Biochemist: The target is an HpcH/HpaI aldolase from Alphaproteobacteria, possibly a single domain of it. Its sequence is: MSGLKARINAGETVIGTFVKTPASHVIEILGLAGLDFAVPDQEHAPLDLGAMDQLALASRAAGLPLVARCWGQSPARISPLLDLGCAGVMVPHVADRDTAEAVVAAVKFGRGSRGLSPSPRAGNYGTLAAPAYTAKSDAETVVMVQIEDRAALDRLDDIASVPDVDVLFVGPADLSQSLGCGFPSAELDAAIIRVIAAARRADVAAGLFVGDESQIAPWRERGVSVFVCGSDQGLLMKGARRIIEAGRA
Biochemist: The binder is a 71-residue minibinder, and its starting sequence is: MEEEELEEEEEELEKEFRELLKEFNKFLKSNGPDKKKKSKKYRRERDEIYDMVDEFLERLRELRERRRRRR

This is the structural model for those sequences.
């Protein structure tokens, strides 16, 4: 079974969801449901490192890779998530080459500056030899950079050309807000297509958040291959509402 | 007067883009998903659409800068 990074690089459609609830059961359920990855959301949800540790343990048990959405761009926010066993990171507000390079440097050992400790879960608690661990981590760790600022739209080729950036990921709500345009709107759609074009030119993947699963097929046709659809809390709300709507119809 | 003309320009530009999106959707329906292993002809036609999307964004940016300076 190919790892998440290999599937992304091959252009395979992969579908995940945000996780905002700090409960390991959510990861197990999402893995059984057949999702390709989950995105624990430290940026907009109460997920401290203790919660992330429990989610990463469940990730290993369920075979569901985690791509953690960091609170900020700091290396101090990135390396602990990878040490816990996350398969990658999603970093908000990447608007230029220098920021993308700093993100990659924080994630990678050989081509970067990530601090080496093989003793946590990611190094199988010290049972992996350091050269094997660092080579494996550098080859498999997914780097997603979020395109959600107006300024980024002028620098997409610069961002996408940074080695080891795997996905240009569009957060459409934040992007529309930065552009001062509607959600949805022609301007937002054009901006998303510009991101897809830049990803194509650089031979990296384009990603998109969608609030509704019906939007996956149209955007896949246009060249998006990495989707995050909704959230655990949104899925629960939809299911609960469906019961009431049907039961009281 | 000039503000009213700029609003009309923006509305017309958005109409042009909506027509471009309709053409793009027809292109995709005729050719299937945009995948890496497409013909040279497909890639050229796709890239022409990308260029028109870029032009729309640049024209919109320029129009909004003109409106901002007027205010």
């Amino acid at each position: 079974m190919s790892g998440l990074k290999a599937r992304i690089n091959a252009g395979e459609t992969v579908i995940g969801t945000f996780v905002k609830t700090p409960a390991s059961h959510v990861i197990e359920i999402l893995g059984l449901a057949g999702l390709d990855f989950a995105v624990p959301d430290q940026e907009h949800a109460p997920l401290d490192l203790g919660a992330m540790d429990q989610l990463a343990l469940a990730s290993r048990a369920a075979g569901l890779p985690l791509v953690a959405r960091c609170w900020g761009q700091s290396p101090a926010r990135i390396s602990p998530l990878l040490d816990l066993g996350c398969a990658g990171v999603m970093v908000p507000h990447v608007a230029d080459r220098d920021t993308a390079e700093a993100v990659v440097a924080a994630v990678k050992f050989g081509r970067g500056s990530r601090g080496l400790s093989p003793s946590p879960r990611a190094g199988n608690y010290g049972t992996l030899a350091a050269p094997a661990y660092t080579a494996k981590s550098d080859a498999e760790t997914v780097v997603m950079v979020q395109i959600e600022d107006r300024a980024a739209l002028d620098r997409l080729d610069d961002i996408a050309s940074v080695p080891d950036v795997d996905v240009l990921f569009v957060g459409p709500a934040d992007l529309s807000q930065s552009l001062g345009c509607g959600f949805p709107s022609a301007e937002l759609d054009a901006a998303i297509i510009r991101v897809i074009a830049a990803a194509r030119r650089a031979d990296v993947a384009a990603g998109l958040f969608v609030g509704d699963e019906s939007q996956i097929a149209p955007w896949r046709e246009r060249g998006v291959s990495v989707f995050v659809c909704g959230s655990d809390q949104g899925l629960l709300m939809k299911g609960a509402r469906r019961i009431i709507e049907a039961g009281r119809a | 007067m000039e503000e009213e003309e700029l609003e009309e320009e923006e509305e017309e530009l958005e109409k042009e883009f909506r027509e471009l999106l309709k053409e793009f959707n027809k292109f995709l329906k005729s050719n299937g998903p945009d995948k890496k292993k497409k013909s040279k002809k497909y890639r050229r036609e796709r890239d022409e659409i990308y260029d028109m999307v870029d032009e729309f964004l640049e024209r919109l940016r320029e129009l909004r800068e003109r409106r901002r300076r007027r205010r």
Biochemist: Where do the two meet?

Structural biologist: The binder's two helices lie on a target surface that mixes small greasy residues with charged ones. A186, A190, I193 and A197 of the target form the greasy part, where binder residues F17, F24, Y50, V53, F56 and L57 sit. Around it are the target's charges: D154, E187, R194, R200 and R222. Binder residue D54 pairs with R194, R64 with E187, R61 with D154, and N25 hydrogen-bonds to R222. Nothing here has been tested at the bench: the structures are predicted, and each effect is called from how a structure prediction model rates the interface.

Biochemist: Take D54W first, in the middle of helix 2. What happens?

Structural biologist: The predicted effect is strongly negative, so the starting design remains the incumbent. D54 forms a salt bridge with the target's R194, while the model finds no reliable placement for W54. A likely reason is that tryptophan has no negative charge to offer that arginine.

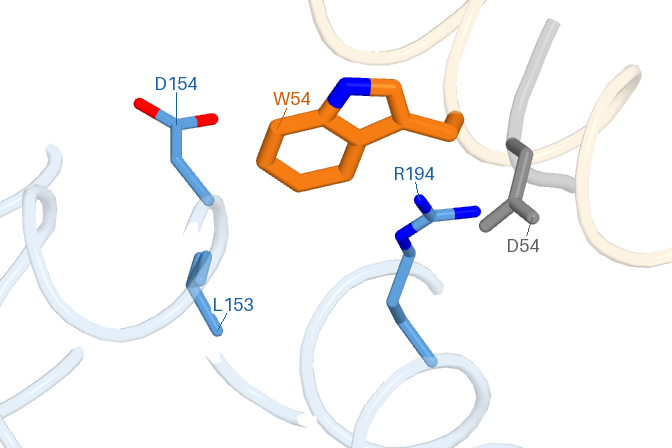
Close-up of D54W, with the old side chain in gray, the new one in orange and target residues L153, D154 and R194 in blue. Here and below, any dashes link polar atoms that lie close in one sampled model; the discussion ignores those that don't recur across predictions.

Biochemist: Next, N25D/R61Q, one substitution on each helix.

Structural biologist: The modelled interface improves, and this variant becomes the incumbent. At 25, a hydrogen bond to the target's R222 becomes a salt bridge. At 61, the arginine's salt bridge with D154 is lost, but so is its positive charge close to R194; Q61 makes only slight contact with R150. Better charge matching may explain the gain, though the two substitutions are not separated.

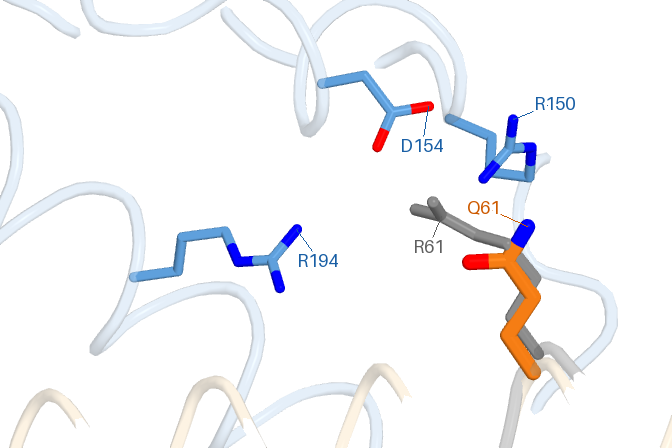
Close-up of R61Q, showing target residues R150, D154 and R194.

Biochemist: What does F24M/L57Y do to that design?

Structural biologist: It is predicted to be deleterious, and the incumbent stays. M24 still packs against the target's I193 and R222, as F24 does. Y57 keeps L57's contacts with A190 and R194 and adds L153 and E187. The contacts therefore don't explain the loss, and neither substitution can be blamed alone.

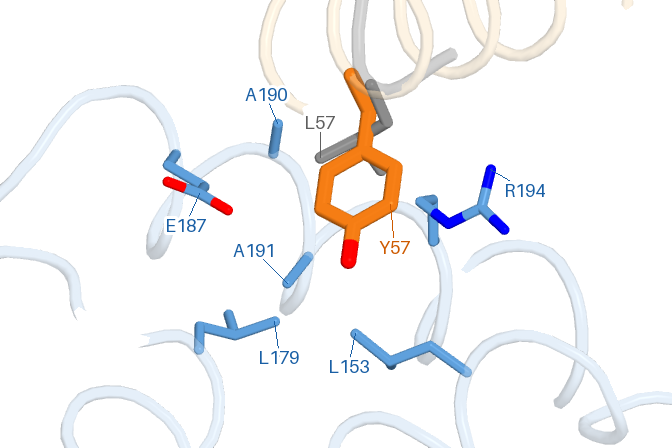
Close-up of L57Y, showing target residues L153, L179, E187, A190, A191 and R194.

Biochemist: And D34L/L57F, with position 34 in the loop between the helices?

Structural biologist: The modelled interface deteriorates badly, so this variant is dropped. Neither D34 in the incumbent nor L34 holds a steady contact. F57 touches more of the target than L57 does, reaching L153, L179, E187 and A191 as well as A190 and R194. One possible cost is an exposed greasy leucine in the loop, but the contacts don't settle it.

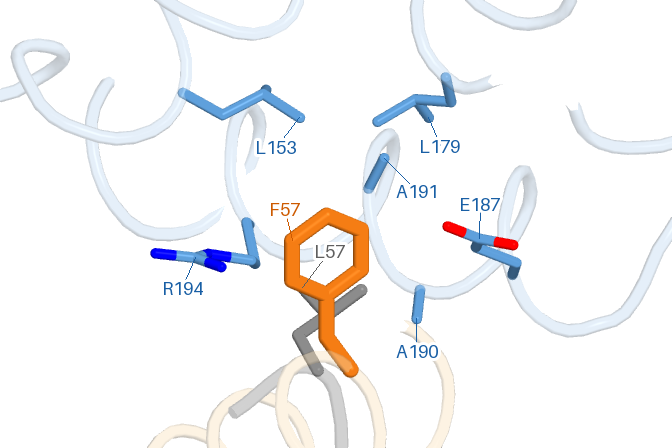
Close-up of L57F, showing target residues L153, L179, E187, A190, A191 and R194.

Biochemist: Then F17L/K35W/I49L, a triple variant.

Structural biologist: The predicted effect is negative, and the incumbent is kept. L17 still packs on the target's A186 and A190 but loses F17's contact with D189. W35 and L49 find no steady partner. A large aromatic side chain without a partner may be part of the problem, but three substitutions at once leave the cause open.

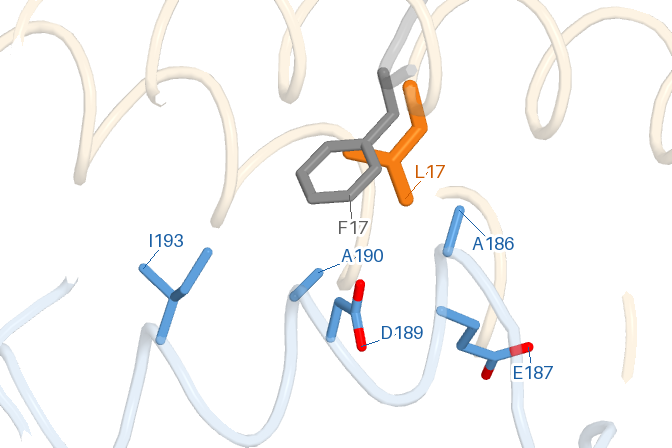
Close-up of F17L, showing target residues A186, E187, D189, A190 and I193.

Biochemist: How does D34S/V53I fare?

Structural biologist: It is predicted to be deleterious, so nothing is carried forward. S34 is as free of steady contacts as D34. I53 packs on the target's A190 and I193 just as V53 does, and binder residue E58 even gains a salt bridge with R194. Nothing in these contacts accounts for the decline.

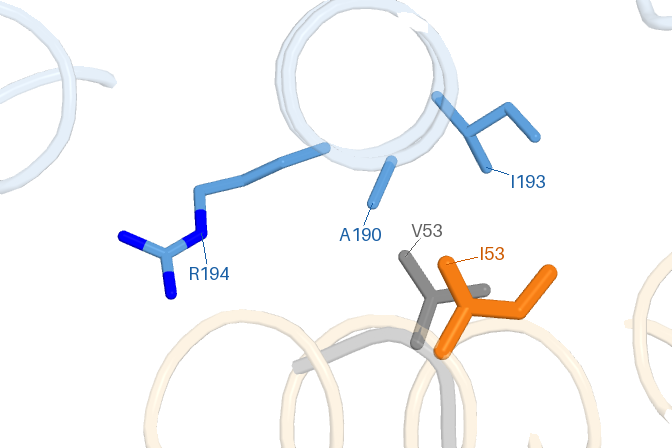
Close-up of V53I, showing target residues A190, I193 and R194.

Biochemist: R46D reverses a charge on helix 2. Does the model favor it?

Structural biologist: No, the predicted effect is strongly negative, and R46 stays. This is surprising, because R46 packs on the target's R200 with like charges close together, whereas D46 forms a salt bridge with it. A favorable new pair is evidently not enough, and the contacts don't show what outweighs it.

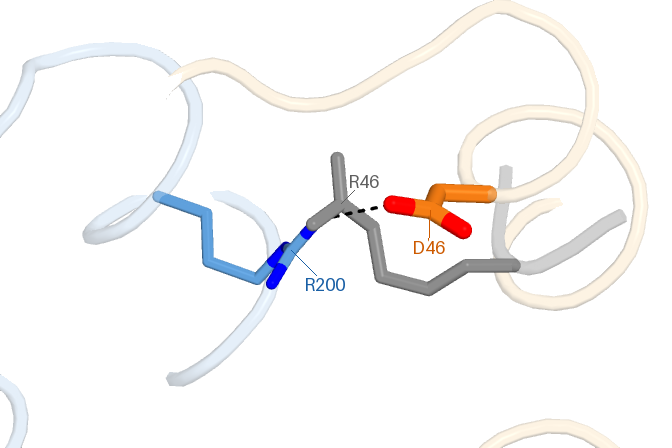
Close-up of R46D, showing target residue R200.

Biochemist: What about R64K, further along the same helix?

Structural biologist: The modelled interface improves, and K64 joins the incumbent. Both side chains form a salt bridge with the target's E187, but lysine's also hydrogen-bonds to the backbone of L179. That extra bond, with the charge preserved, is a plausible reason for the gain. As the only substitution, R64K can take the credit.

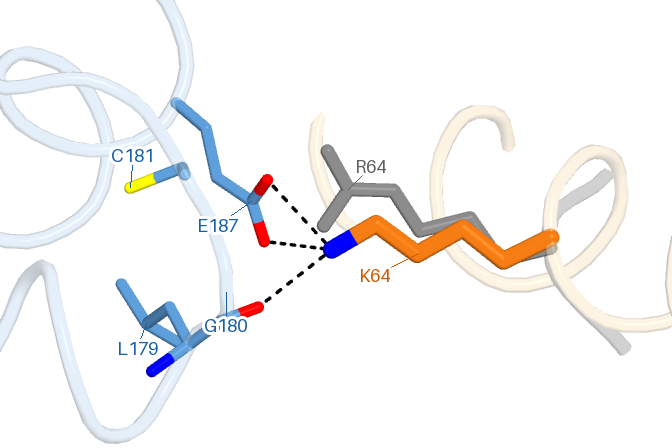
Close-up of R64K, showing target residues L179, G180, C181 and E187.

Biochemist: Now Y50Q/D54Y/L57D, three positions on helix 2.

Structural biologist: The modelled interface deteriorates sharply, and the incumbent is unchanged. Y50 packs on the target's I193 and A197 and hydrogen-bonds to R200, D54 pairs with R194, and L57 packs on A190 and R194. None of the three replacements has a dependable position. Greasy contact and a charge pair are probably lost together, in shares that can't be divided.

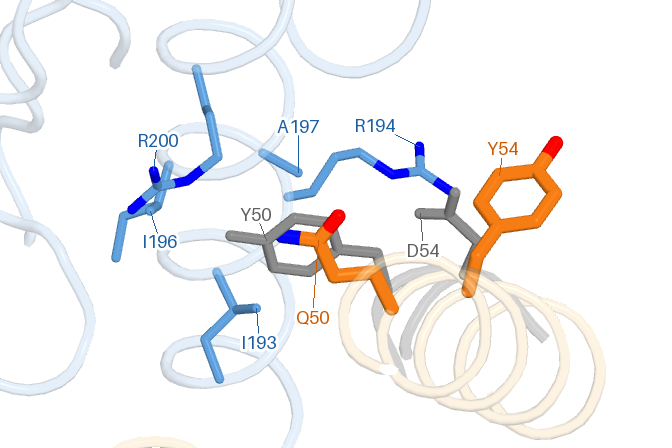
Close-up of Y50Q and D54Y, with the variant laid onto the earlier design's pose and target residues I193, R194, I196, A197 and R200 shown.

Biochemist: What does K35W do by itself?

Structural biologist: It is predicted to be deleterious, so K35 stays. K35 has no steady target contact, and W35 only grazes A10 of the target. Meanwhile, binder residues R46 and Y50 lose contacts with R200. A bulky aromatic with so little to rest against probably gains nothing to offset that.

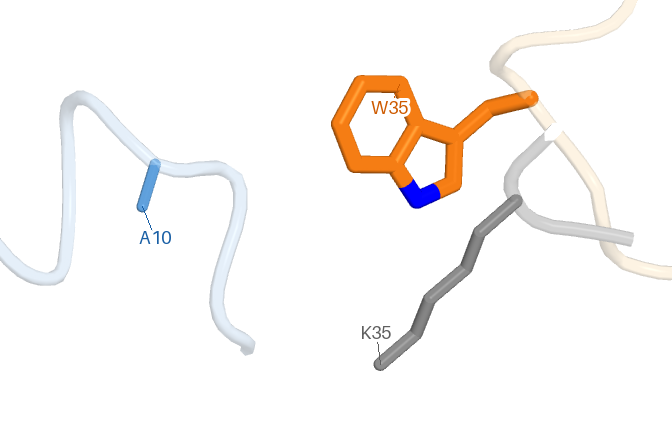
Close-up of K35W, with the old binder laid onto the new pose and target residue A10 shown.

Biochemist: And R18Y/F24V, both on helix 1?

Structural biologist: The predicted effect is strongly negative, and the variant is set aside. R18 packs on the target's A186 and forms a salt bridge with D189. Y18 keeps the packing and hydrogen-bonds to A186's backbone, but has no charge for D189. V24 loses F24's contacts with I193 and R222, perhaps because valine is smaller. The two losses can't be weighed separately.

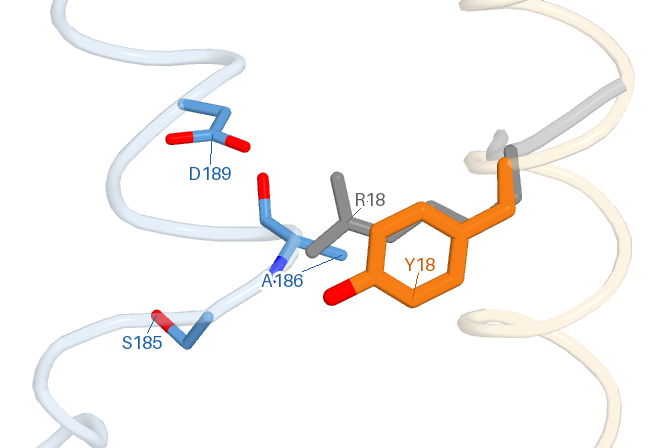
Close-up of R18Y, showing target residues S185, A186 and D189.

Biochemist: Y50E puts a negative charge near R200. What is the result?

Structural biologist: The modelled interface deteriorates, so Y50 remains. E50 does form a salt bridge with the target's R200, replacing tyrosine's hydrogen bond, and it still packs on A197. It loses I193, however. Tyrosine's aromatic surface probably matters more here than the added charge.

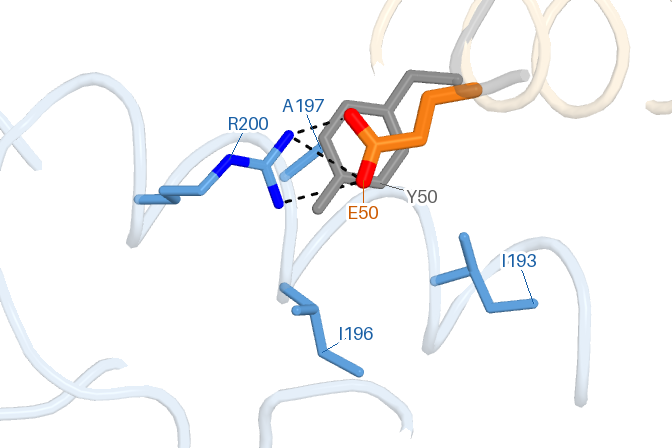
Close-up of Y50E, showing target residues I193, I196, A197 and R200.

Biochemist: Back on helix 1, what does F17W do?

Structural biologist: The predicted effect is negative, and F17 is retained. W17 keeps every contact F17 has, with A186, D189 and A190 of the target, and adds I193. Elsewhere, binder residues E14 and F56 each lose a contact. The larger ring may crowd this patch of small residues.

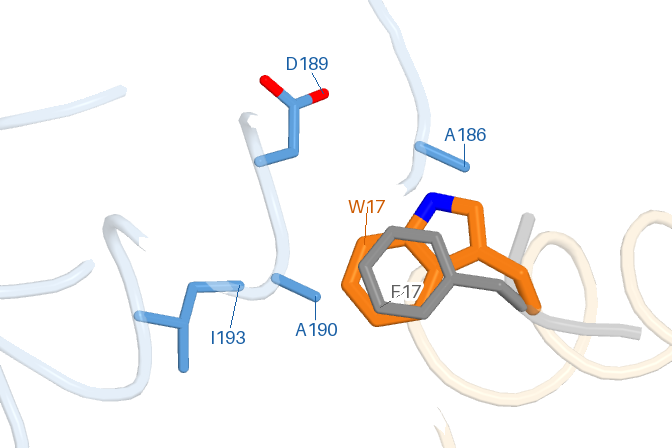
Close-up of F17W, showing target residues A186, D189, A190 and I193.

Biochemist: And F17L without any companions?

Structural biologist: It is predicted to be beneficial, and L17 enters the incumbent. Leucine still packs on the target's A186 and A190, though it gives up D189. This comes despite binder residues E10 and E14 now lying close to E187, a like charge. A smaller greasy side chain may simply suit the two alanines better.

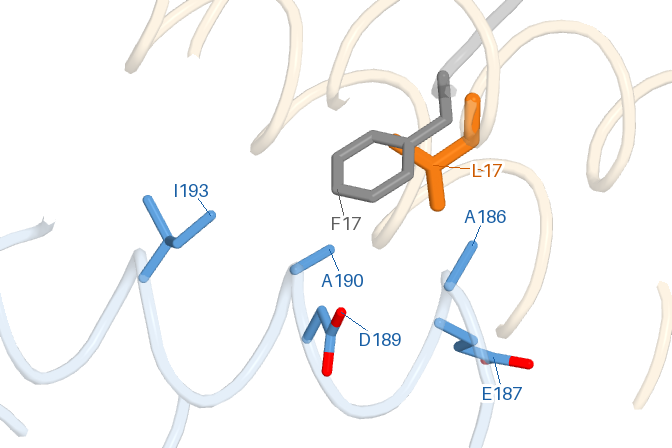
Close-up of F17L, showing target residues A186, E187, D189, A190 and I193.

Biochemist: Next is P33Y/R46L/E58D, spanning the loop and helix 2.

Structural biologist: The predicted effect is neutral, and the incumbent stands. P33 has no steady contact, while Y33 packs on the target's I196, R200, R222 and G223. L46 still packs on R200 without arginine's like charge, and D58 keeps E58's salt bridge with R194. Why these added contacts bring no overall gain is unclear.

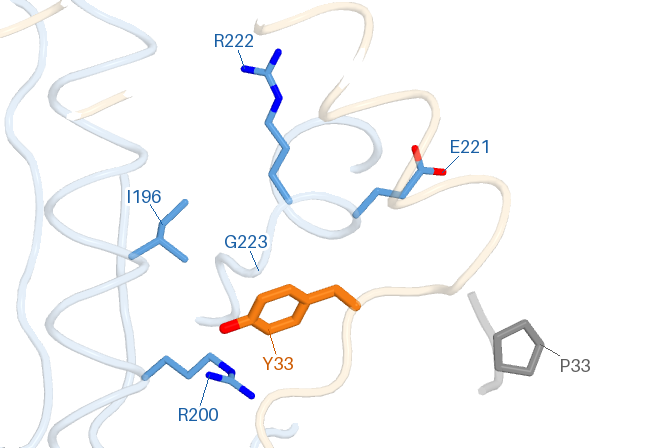
Close-up of P33Y, with the old binder laid onto the new pose and target residues I196, R200, E221, R222 and G223 shown.

Biochemist: What if the variant is P33Y/K35W/E58D, with R46 left in place?

Structural biologist: The modelled interface improves, and this variant becomes the incumbent. Y33 packs on the target's E221. W35 packs on R200 and G223, and its side chain hydrogen-bonds to the backbone of R220. D58 again keeps the salt bridge with R194, while R46 loses its contact with R200. The tryptophan now has a surface to lie on, which may explain the gain, but the credit belongs to the set.

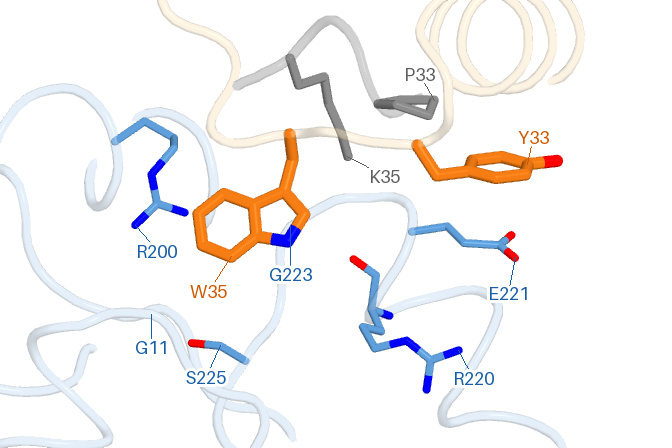
Close-up of K35W and P33Y, with the old binder laid onto the new pose and target residues G11, R200, R220, E221, G223 and S225 shown.

Biochemist: So which design comes out on top?

Structural biologist: That last variant is the overall best, with a large predicted improvement over the start. It carries F17L, N25D, P33Y, K35W, E58D, R61Q and R64K. Its sequence is: MEEEELEEEEEELEKELRELLKEFDKFLKSNGYDWKKKSKKYRRERDEIYDMVDEFLDRLQELKERRRRRR

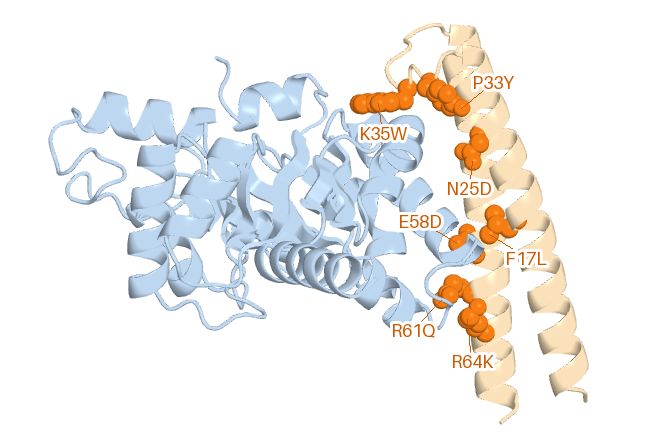
The whole final complex, with the target in pale blue, the binder in pale orange and the side chains that differ from the start as orange spheres.

Biochemist: What does this target want from a binder?

Structural biologist: The predictions favor greasy side chains of fitting size over the target's alanines and I193. At 17, leucine beats phenylalanine, and tryptophan is worse. At 50, tyrosine is preferred to glutamate, and glutamine appears only in a failed triple. Leucine at 57, valine at 53 and phenylalanine at 24 are the safe choices, though their replacements were tried only in company.

Biochemist: And the charged positions?

Structural biologist: Keep an aspartate at 54 facing R194: tryptophan is strongly disfavored there, and tyrosine appears only in that failed triple. Lysine at 64 suits E187 and the nearby backbone. Aspartate at 25, facing R222, and glutamine at 61 are favored as a pair. New salt bridges deserve caution, since R46D and Y50E each gain one with R200 and still lose.

Biochemist: That leaves the loop.

Structural biologist: Tryptophan at 35 is unfavorable alone but part of a favorable set with Y33 and D58, so its value seems to depend on context. The broader lesson is to match charge and size to the local surface, and not to assume that more contacts mean a better predicted interface: both aromatics tried at 57 add contacts, yet their variants fall behind.